The target is the regulatory protein RecX from Eubacteriales, or possibly one domain of it: MASSRSKELYRVLKAKGYPDDFCRELAYRQLNTDYTATRMLGYLYRISELRIEDVVDEMLAIQSDRNAIIQKKELEQAQAAINRMYREGLGSER

The starting design is a 91-residue minibinder: MPTLEERIEAFAARMNERSYERLFVLANWLYGAVERSGDESPDAKEAAALLKEMAEVAENRGEPNAFADLVLRLAKVNPETAEELLDHLEN

Folding the sequences together gives this model.
Amino acid sequence: MASSRSKELYRVLKAKGYPDDFCRELAYRQLNTDYTATRMLGYLYRISELRIEDVVDEMLAIQSDRNAIIQKKELEQAQAAINRMYREGLGSER
Amino acid sequence: MPTLEERIEAFAARMNERSYERLFVLANWLYGAVERSGDESPDAKEAAALLKEMAEVAENRGEPNAFADLVLRLAKVNPETAEELLDHLEN
């Protein structure tokens, strides 16, 4: 599912001259959320020419940052669930 | 100047987590390129299948020898795509 930022990312990548299929893979599969697309757009606006390898490496860094955010949120939710279990166990079994 | 086979073996010997991450992206890109080319020859269909398997090897952190075998087979049906893949993986 393509976000509006992903559509802008596709256009910017195309304008910089990258192969169409590369642009599609990045914008519509790898960086297909507003967060990831916005991060890559900021990078591309700062830098005038990049090899495909450089764009891939930045994409991977962005994905790693996003995954770290998701992992932290999941750990926080798991801890909250554990805390609820302790409270409910103490309150209901007593 | 090393042969394509020598490059494949050398890269496979040094594959790490970053290698798998890059391979996943590059294999998916090139798979899409082959699929959208409209080429329905047996060689193109084989290339697409091999690239899809490479993306799966990367996703599952498969054996480097599985990757090496797939790229060697890709080189037989589409040496230009195999070279492009290695060029981007090596840098």

The site on the target is mostly helical. Target P19, F22, L26, I52, V56, M59 and L60 offer nonpolar surface, while target D21, E25, E53 and D57 supply negative charge, alongside target R29, Q30 and R51. All structures and binding outcomes here are computed predictions, not measurements.

The binder initially meets this site mainly through helix 2. Its E21 rests on target L60, V25 on target V56 and M59, and A33 on target D21, while W29 lies against target P19, D21, F22, E25 and I52. Binder R22 and R36 form salt bridges with target D57 and D21, respectively. From helix 5, H88 touches target I52 and hydrogen-bonds to target E53. Every swap is made in the binder, and each mutant is compared with the parent, the best design so far.

If we make L26W/N91W, do we lose affinity? Yes, predicted affinity falls sharply. In the parent, binder L26 grazes target I52 and V56, and the terminal N91 rests on target E53. The mutant cannot be placed reliably on the target. Two bulky tryptophans may be hard to accommodate, but there are no dependable new contacts to confirm that.

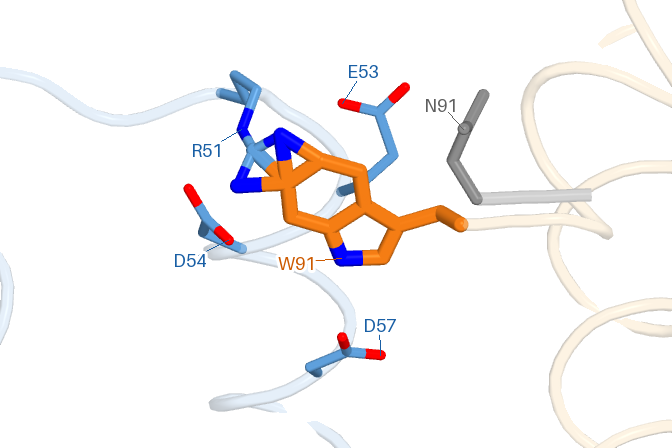
N91W is shown with target R51, E53, D54 and D57, with the old side chain gray, the new one orange and target residues blue. Dashes in these pictures mark polar contacts in a single prediction; some don't hold up in repeat predictions, and the text doesn't count them.

Would you classify binding after E21Q/R61G as increased, decreased or unchanged? Increased, by prediction, and this mutant becomes the parent. Binder Q21 leans on target L60 as the glutamate does, and loop position 61 has no lasting target contact in either form. Removing a negative charge near an acidic site may help, though the contacts do not explain the gain.

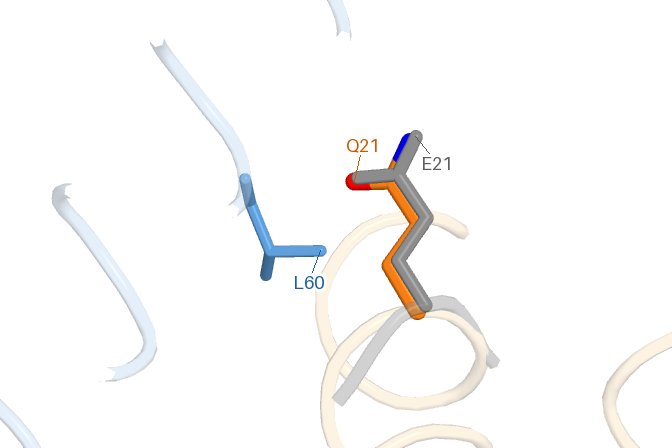
E21Q is shown beside target L60.

Is R22K/A33K harmful or helpful? Very harmful to predicted binding, apparently. Binder K22 keeps the salt bridge to target D57, and K33 still touches target D21. Elsewhere, however, V25 loses target V56 and R36 loses target R24. Helix 2 may sit differently even though the charge pair survives.

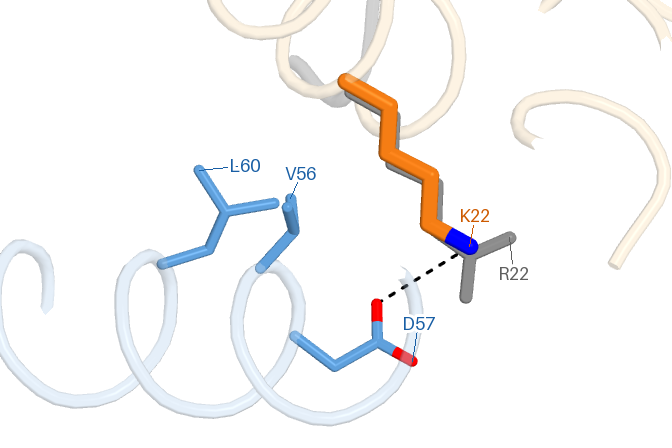
R22K is shown with target V56, D57 and L60.

In your view, is L26M/N28S a gain or a loss for binding? Seemingly a large loss, as modelled. Binder M26 settles against target V56, which the leucine only skims. N28 lightly touches target E25, R29 and Q30, and the shorter serine no longer reaches that arginine. Such small changes leave the size of the drop unexplained.

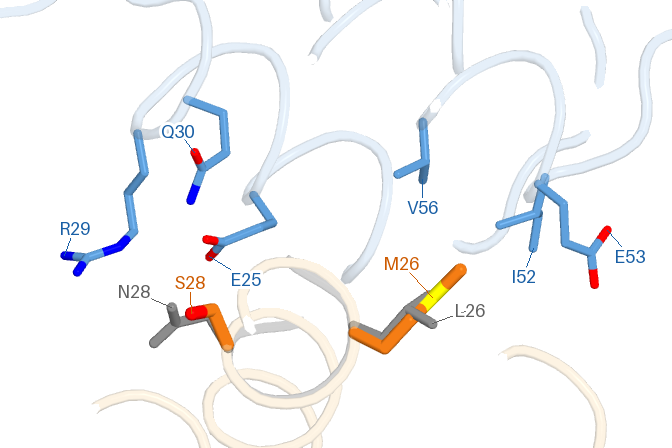
N28S and L26M are shown with target E25, R29, Q30, I52, E53 and V56.

Is binding preserved, improved or reduced following R36H/E84K? Improved, in the prediction, so both swaps are carried forward. Binder R36 pairs with target D21 but also sits near the positive target R24. Histidine hydrogen-bonds to the same aspartate without that like-charge encounter, which plausibly helps. Position 84 in helix 5 has no steady target contact, though lysine there could suit the acidic site from a distance.

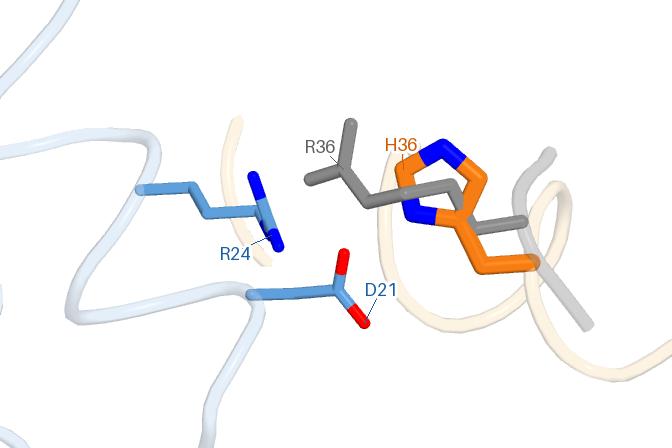
R36H is shown with target D21 and R24.

If we make R18L/F24A, do we lose affinity? Yes, computed affinity drops steeply. Binder R18 brushes target D57 and L60, and F24 brushes target Q30, whereas neither replacement keeps a steady contact. The arginine's charge or the ring's support of helix 2 may matter more than such light contacts suggest.

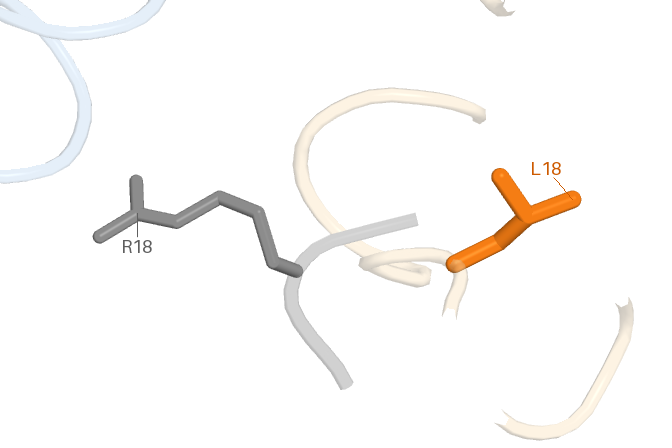
R18L is shown with the old binder laid onto the new pose and no target residue near enough to draw.

Does F24R/A33G leave binding increased, decreased or unchanged? Greatly decreased, as predicted. Binder R24 gains hydrogen bonds to target Q30 and Q63, but G33 scarcely reaches target D21, and N28 loses the contact it has in the parent with target E25. Glycine may also loosen the helix. New hydrogen bonds alone do not guarantee a better design.

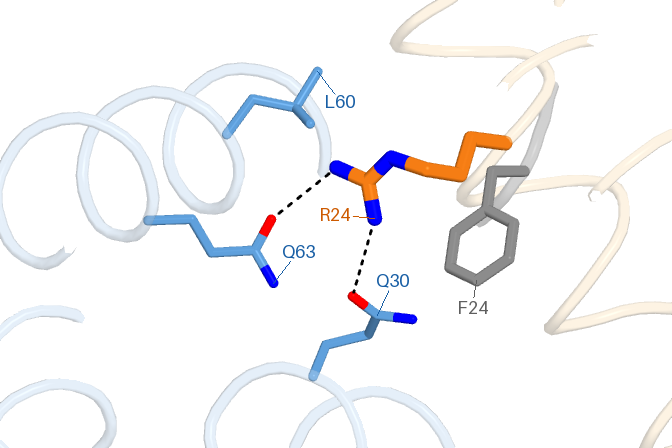
F24R is shown with target Q30, L60 and Q63.

Is Q21L/G32Y harmful or helpful? Apparently very harmful to modelled binding. In the parent, Q21 lies against target L60 and G32 just meets target D21, but the mutant has no trustworthy placement. Tyrosine may demand room that glycine leaves free, although its effect cannot be separated from that of the leucine.

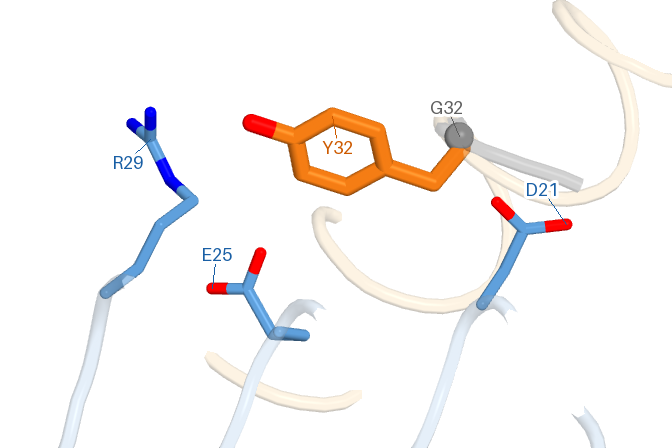
G32Y is shown with target D21, E25 and R29, with the mutant laid onto the parent's pose.

Would you call F24S/H88E a gain or a loss? Seemingly a heavy loss in predicted binding, with no reliable bound arrangement. Serine removes the binder ring near target Q30. Glutamate replaces a histidine that touches target I52 and hydrogen-bonds to target E53, so repulsion between the two acids is a reasonable suspect.

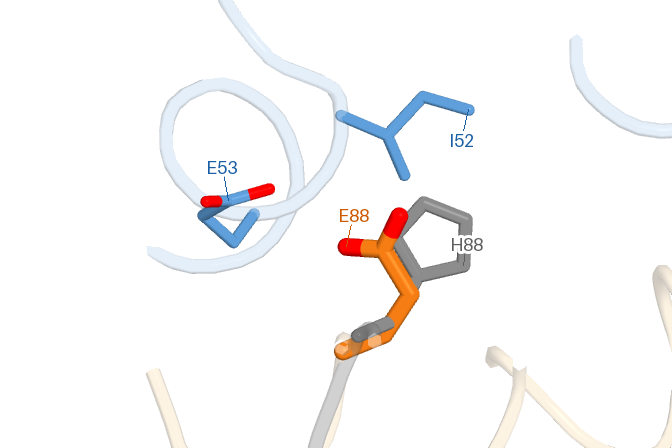
H88E is shown with target I52 and E53.

Following A33Q/H88N, is binding preserved, improved or reduced? Much reduced, according to the prediction. Binder Q33 stays against target D21. N88 still touches target I52 but gives up the hydrogen bond and packing with target E53, while V25 loses target V56. Asparagine is polar, yet it may lack the reach and shape to stand in for histidine.

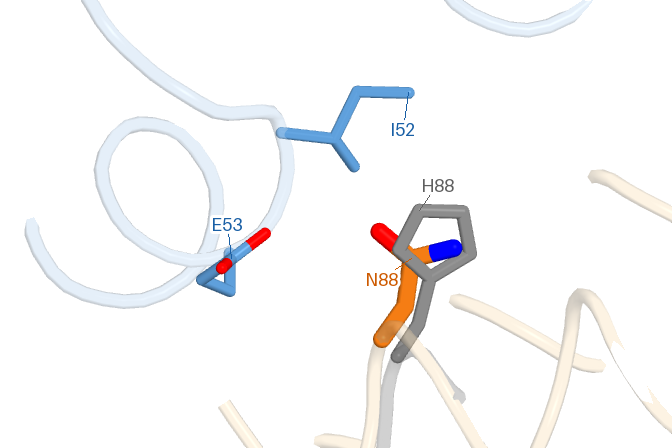
H88N is shown with target I52 and E53.

If we make F11Y/V71M, do we lose affinity? No, we are predicted to gain it, and this mutant is the new parent. Binder position 11 is in helix 1 and position 71 in helix 4, and neither holds a steady target contact before or after. The contacts offer no explanation, though an effect on the binder's own fold is possible.

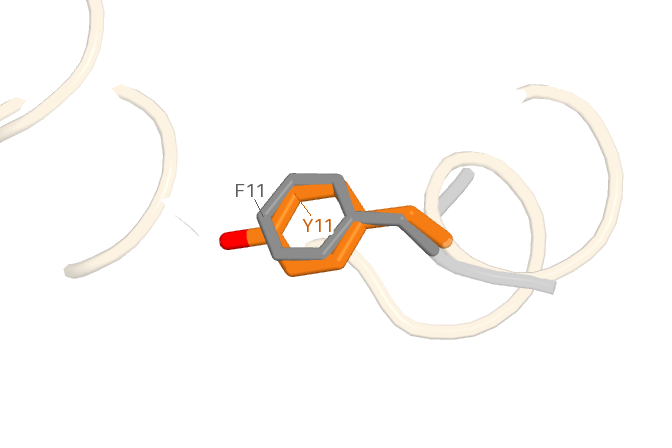
F11Y is shown with no target residue close enough to draw.

How would you classify binding after L26Y/H36F: increased, decreased or unchanged? About unchanged, as computed, so the parent stays. Binder Y26 makes fuller contact with target V56, while F36 loses the histidine's hold on target D21. W29 picks up a hydrogen bond to that aspartate but leaves target P19, and N28 leaves target E25. The gains and losses may simply cancel.

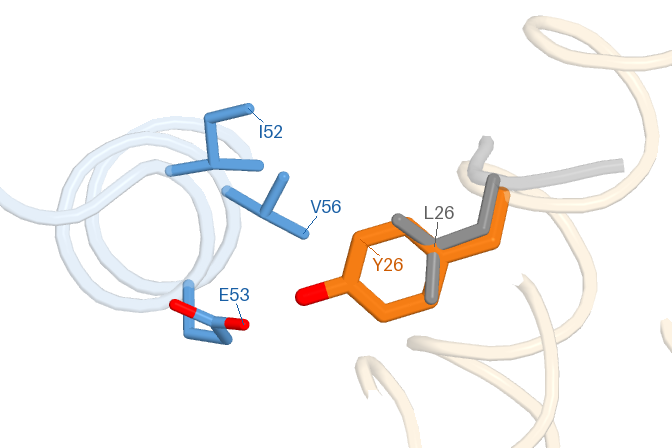
L26Y is shown with target I52, E53 and V56.

Is G32N/H88M harmful or helpful? Severely harmful, the prediction suggests. Binder N32 makes only glancing contact with target D21, E25 and R29, and N28 slips off target E25. M88 merely skims target I52 and E53, with no hydrogen bond. The mutant seems to trade well-defined contacts for marginal ones.

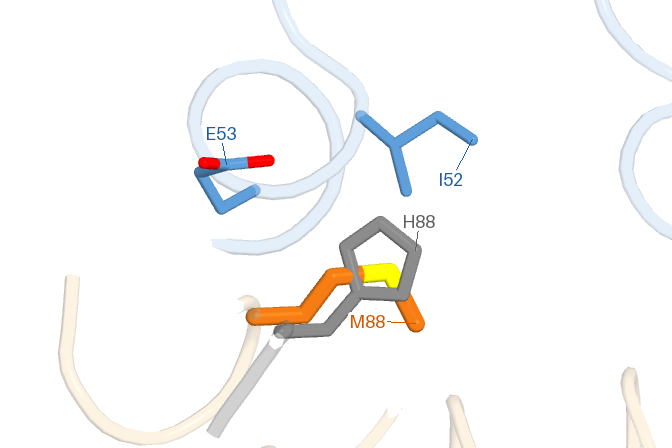
H88M is shown with target I52 and E53.

Could you say whether N28R/H88S is a gain or a loss? Seemingly a large loss in computed binding. Binder R28 forms a salt bridge with target E25, but also comes close to the positive target R29. S88 keeps a hydrogen bond to target E53 while losing target I52. Either the repulsion or the missing nonpolar contact could outweigh the new bridge.

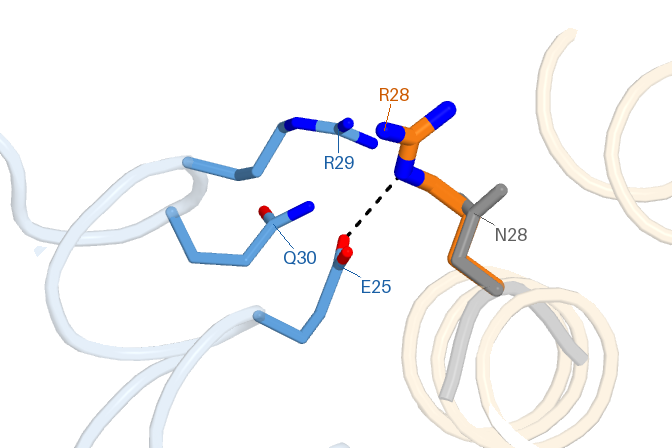
N28R is shown with target E25, R29 and Q30.

Is binding preserved, improved or reduced by V25F/A33E? Improved, as modelled, and both swaps join the parent. Binder V25 reaches target V56 and M59. Phenylalanine keeps these and extends to target F22, E25, L26 and Q30, probably filling a largely nonpolar patch more completely. E33 stays against target D21 despite their like charges, and W29 loses target P19. The ring is the likelier source of the gain, but neither swap is tested alone.

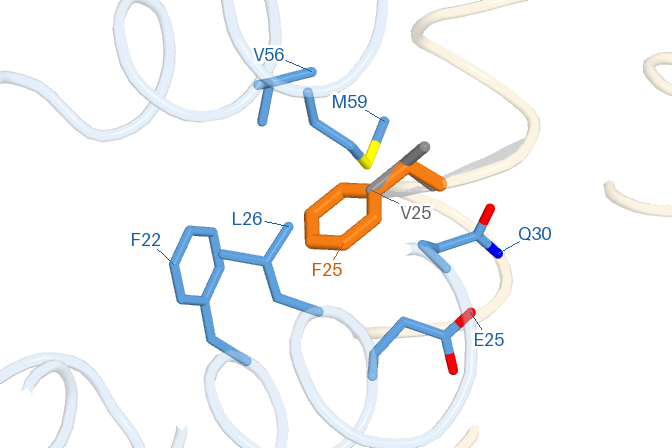
V25F is shown with target F22, E25, L26, Q30, V56 and M59.

If we make N28R/W29F, do we lose affinity? Yes, predicted affinity falls. Binder R28 forms salt bridges with target D21 and E25. The smaller ring of F29 leaves those acids, keeps target F22 and I52, and adds target Y18 and P19. Binder L26 gains target I52 and V56, but F25 loses target F22, and both the E33 contact and the H36 hydrogen bond with target D21 disappear. The rearrangement seems to cost more than the bridges return.

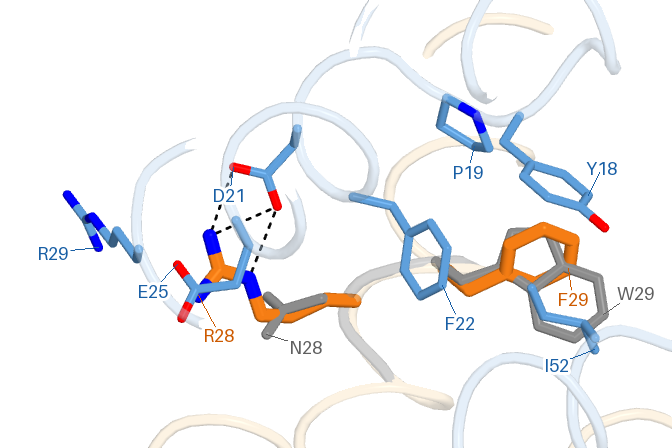
W29F and N28R are shown with target Y18, P19, D21, F22, E25, R29 and I52, with the old binder laid onto the new pose.

Is binding increased, decreased or unchanged with F25Q/N28D? Sharply decreased, by prediction, and the mutant finds no dependable position on the target. Glutamine replaces the binder ring that spans the patch around target F22, V56 and M59, while aspartate puts a negative charge where N28 meets target E25. Lost nonpolar packing and repulsion could both contribute.

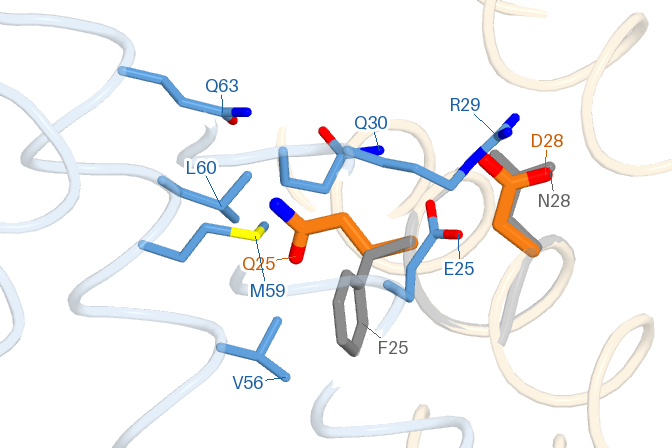
F25Q and N28D are shown with target E25, R29, Q30, V56, M59, L60 and Q63, with the mutant laid onto the parent's pose.

Would you judge F25L/G32Y a gain or a loss? Seemingly a large loss in predicted binding. Binder L25 touches target V56, M59 and L60 but gives up target F22, E25, L26 and Q30. Y32 lies against target P19, D21 and F22, while W29 loses target D21 and E25, and N28 also loses the latter. Binder R22 and L26 gain contact around target V56, apparently too little to compensate. Leucine may underfill the patch, and tyrosine may compete with the tryptophan for space.

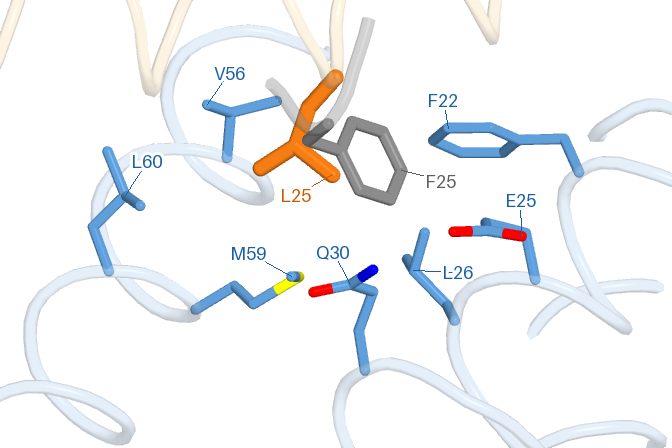
F25L is shown with target F22, E25, L26, Q30, V56, M59 and L60.

The best design overall carries F11Y/E21Q/V25F/A33E/R36H/R61G/V71M/E84K. It is predicted to bind far better than the start, with a confidently modelled interface, and its sequence is: MPTLEERIEAYAARMNERSYQRLFFLANWLYGEVEHSGDESPDAKEAAALLKEMAEVAENGGEPNAFADLMLRLAKVNPETAEKLLDHLEN

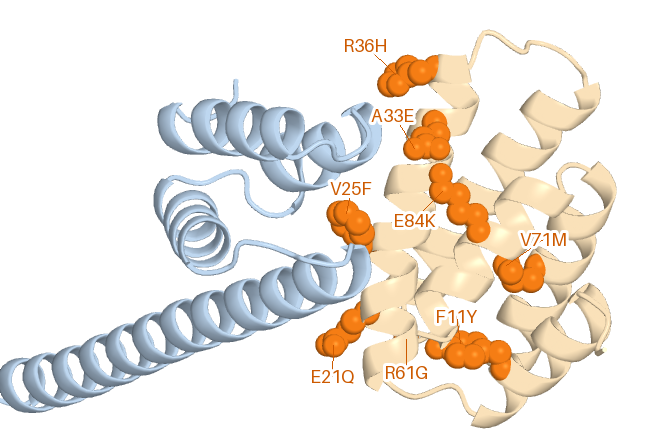
The whole final complex is shown with the target pale blue, the binder pale orange and the side chains that differ from the start as orange spheres.

For this target, the predictions favor a binder helix with large aromatic side chains at its center: F25 across the patch formed by target F22, L26, V56 and M59, and W29 against target D21, F22, E25 and I52. Around these they favor binder R18 and R22 paired with target D57, a neutral Q21 on target L60, and N28 beside target E25. Histidine suits binder position 36, where it hydrogen-bonds to target D21 without bringing a full positive charge near target R24. It also suits position 88, where it combines contact with target I52 and a hydrogen bond to target E53.

The predictions disfavor mutants that shrink the rings at binder positions 25 or 29, enlarge G32, or replace F24, N28 or H88, though each swap comes with a partner and individual blame remains an inference. They also caution against adding positive charge just because the site is acidic, since target R24 and R29 lie among the acids. Above all, they favor keeping the aromatic packing and its neighboring polar contacts intact over trading them for a new salt bridge or hydrogen bond.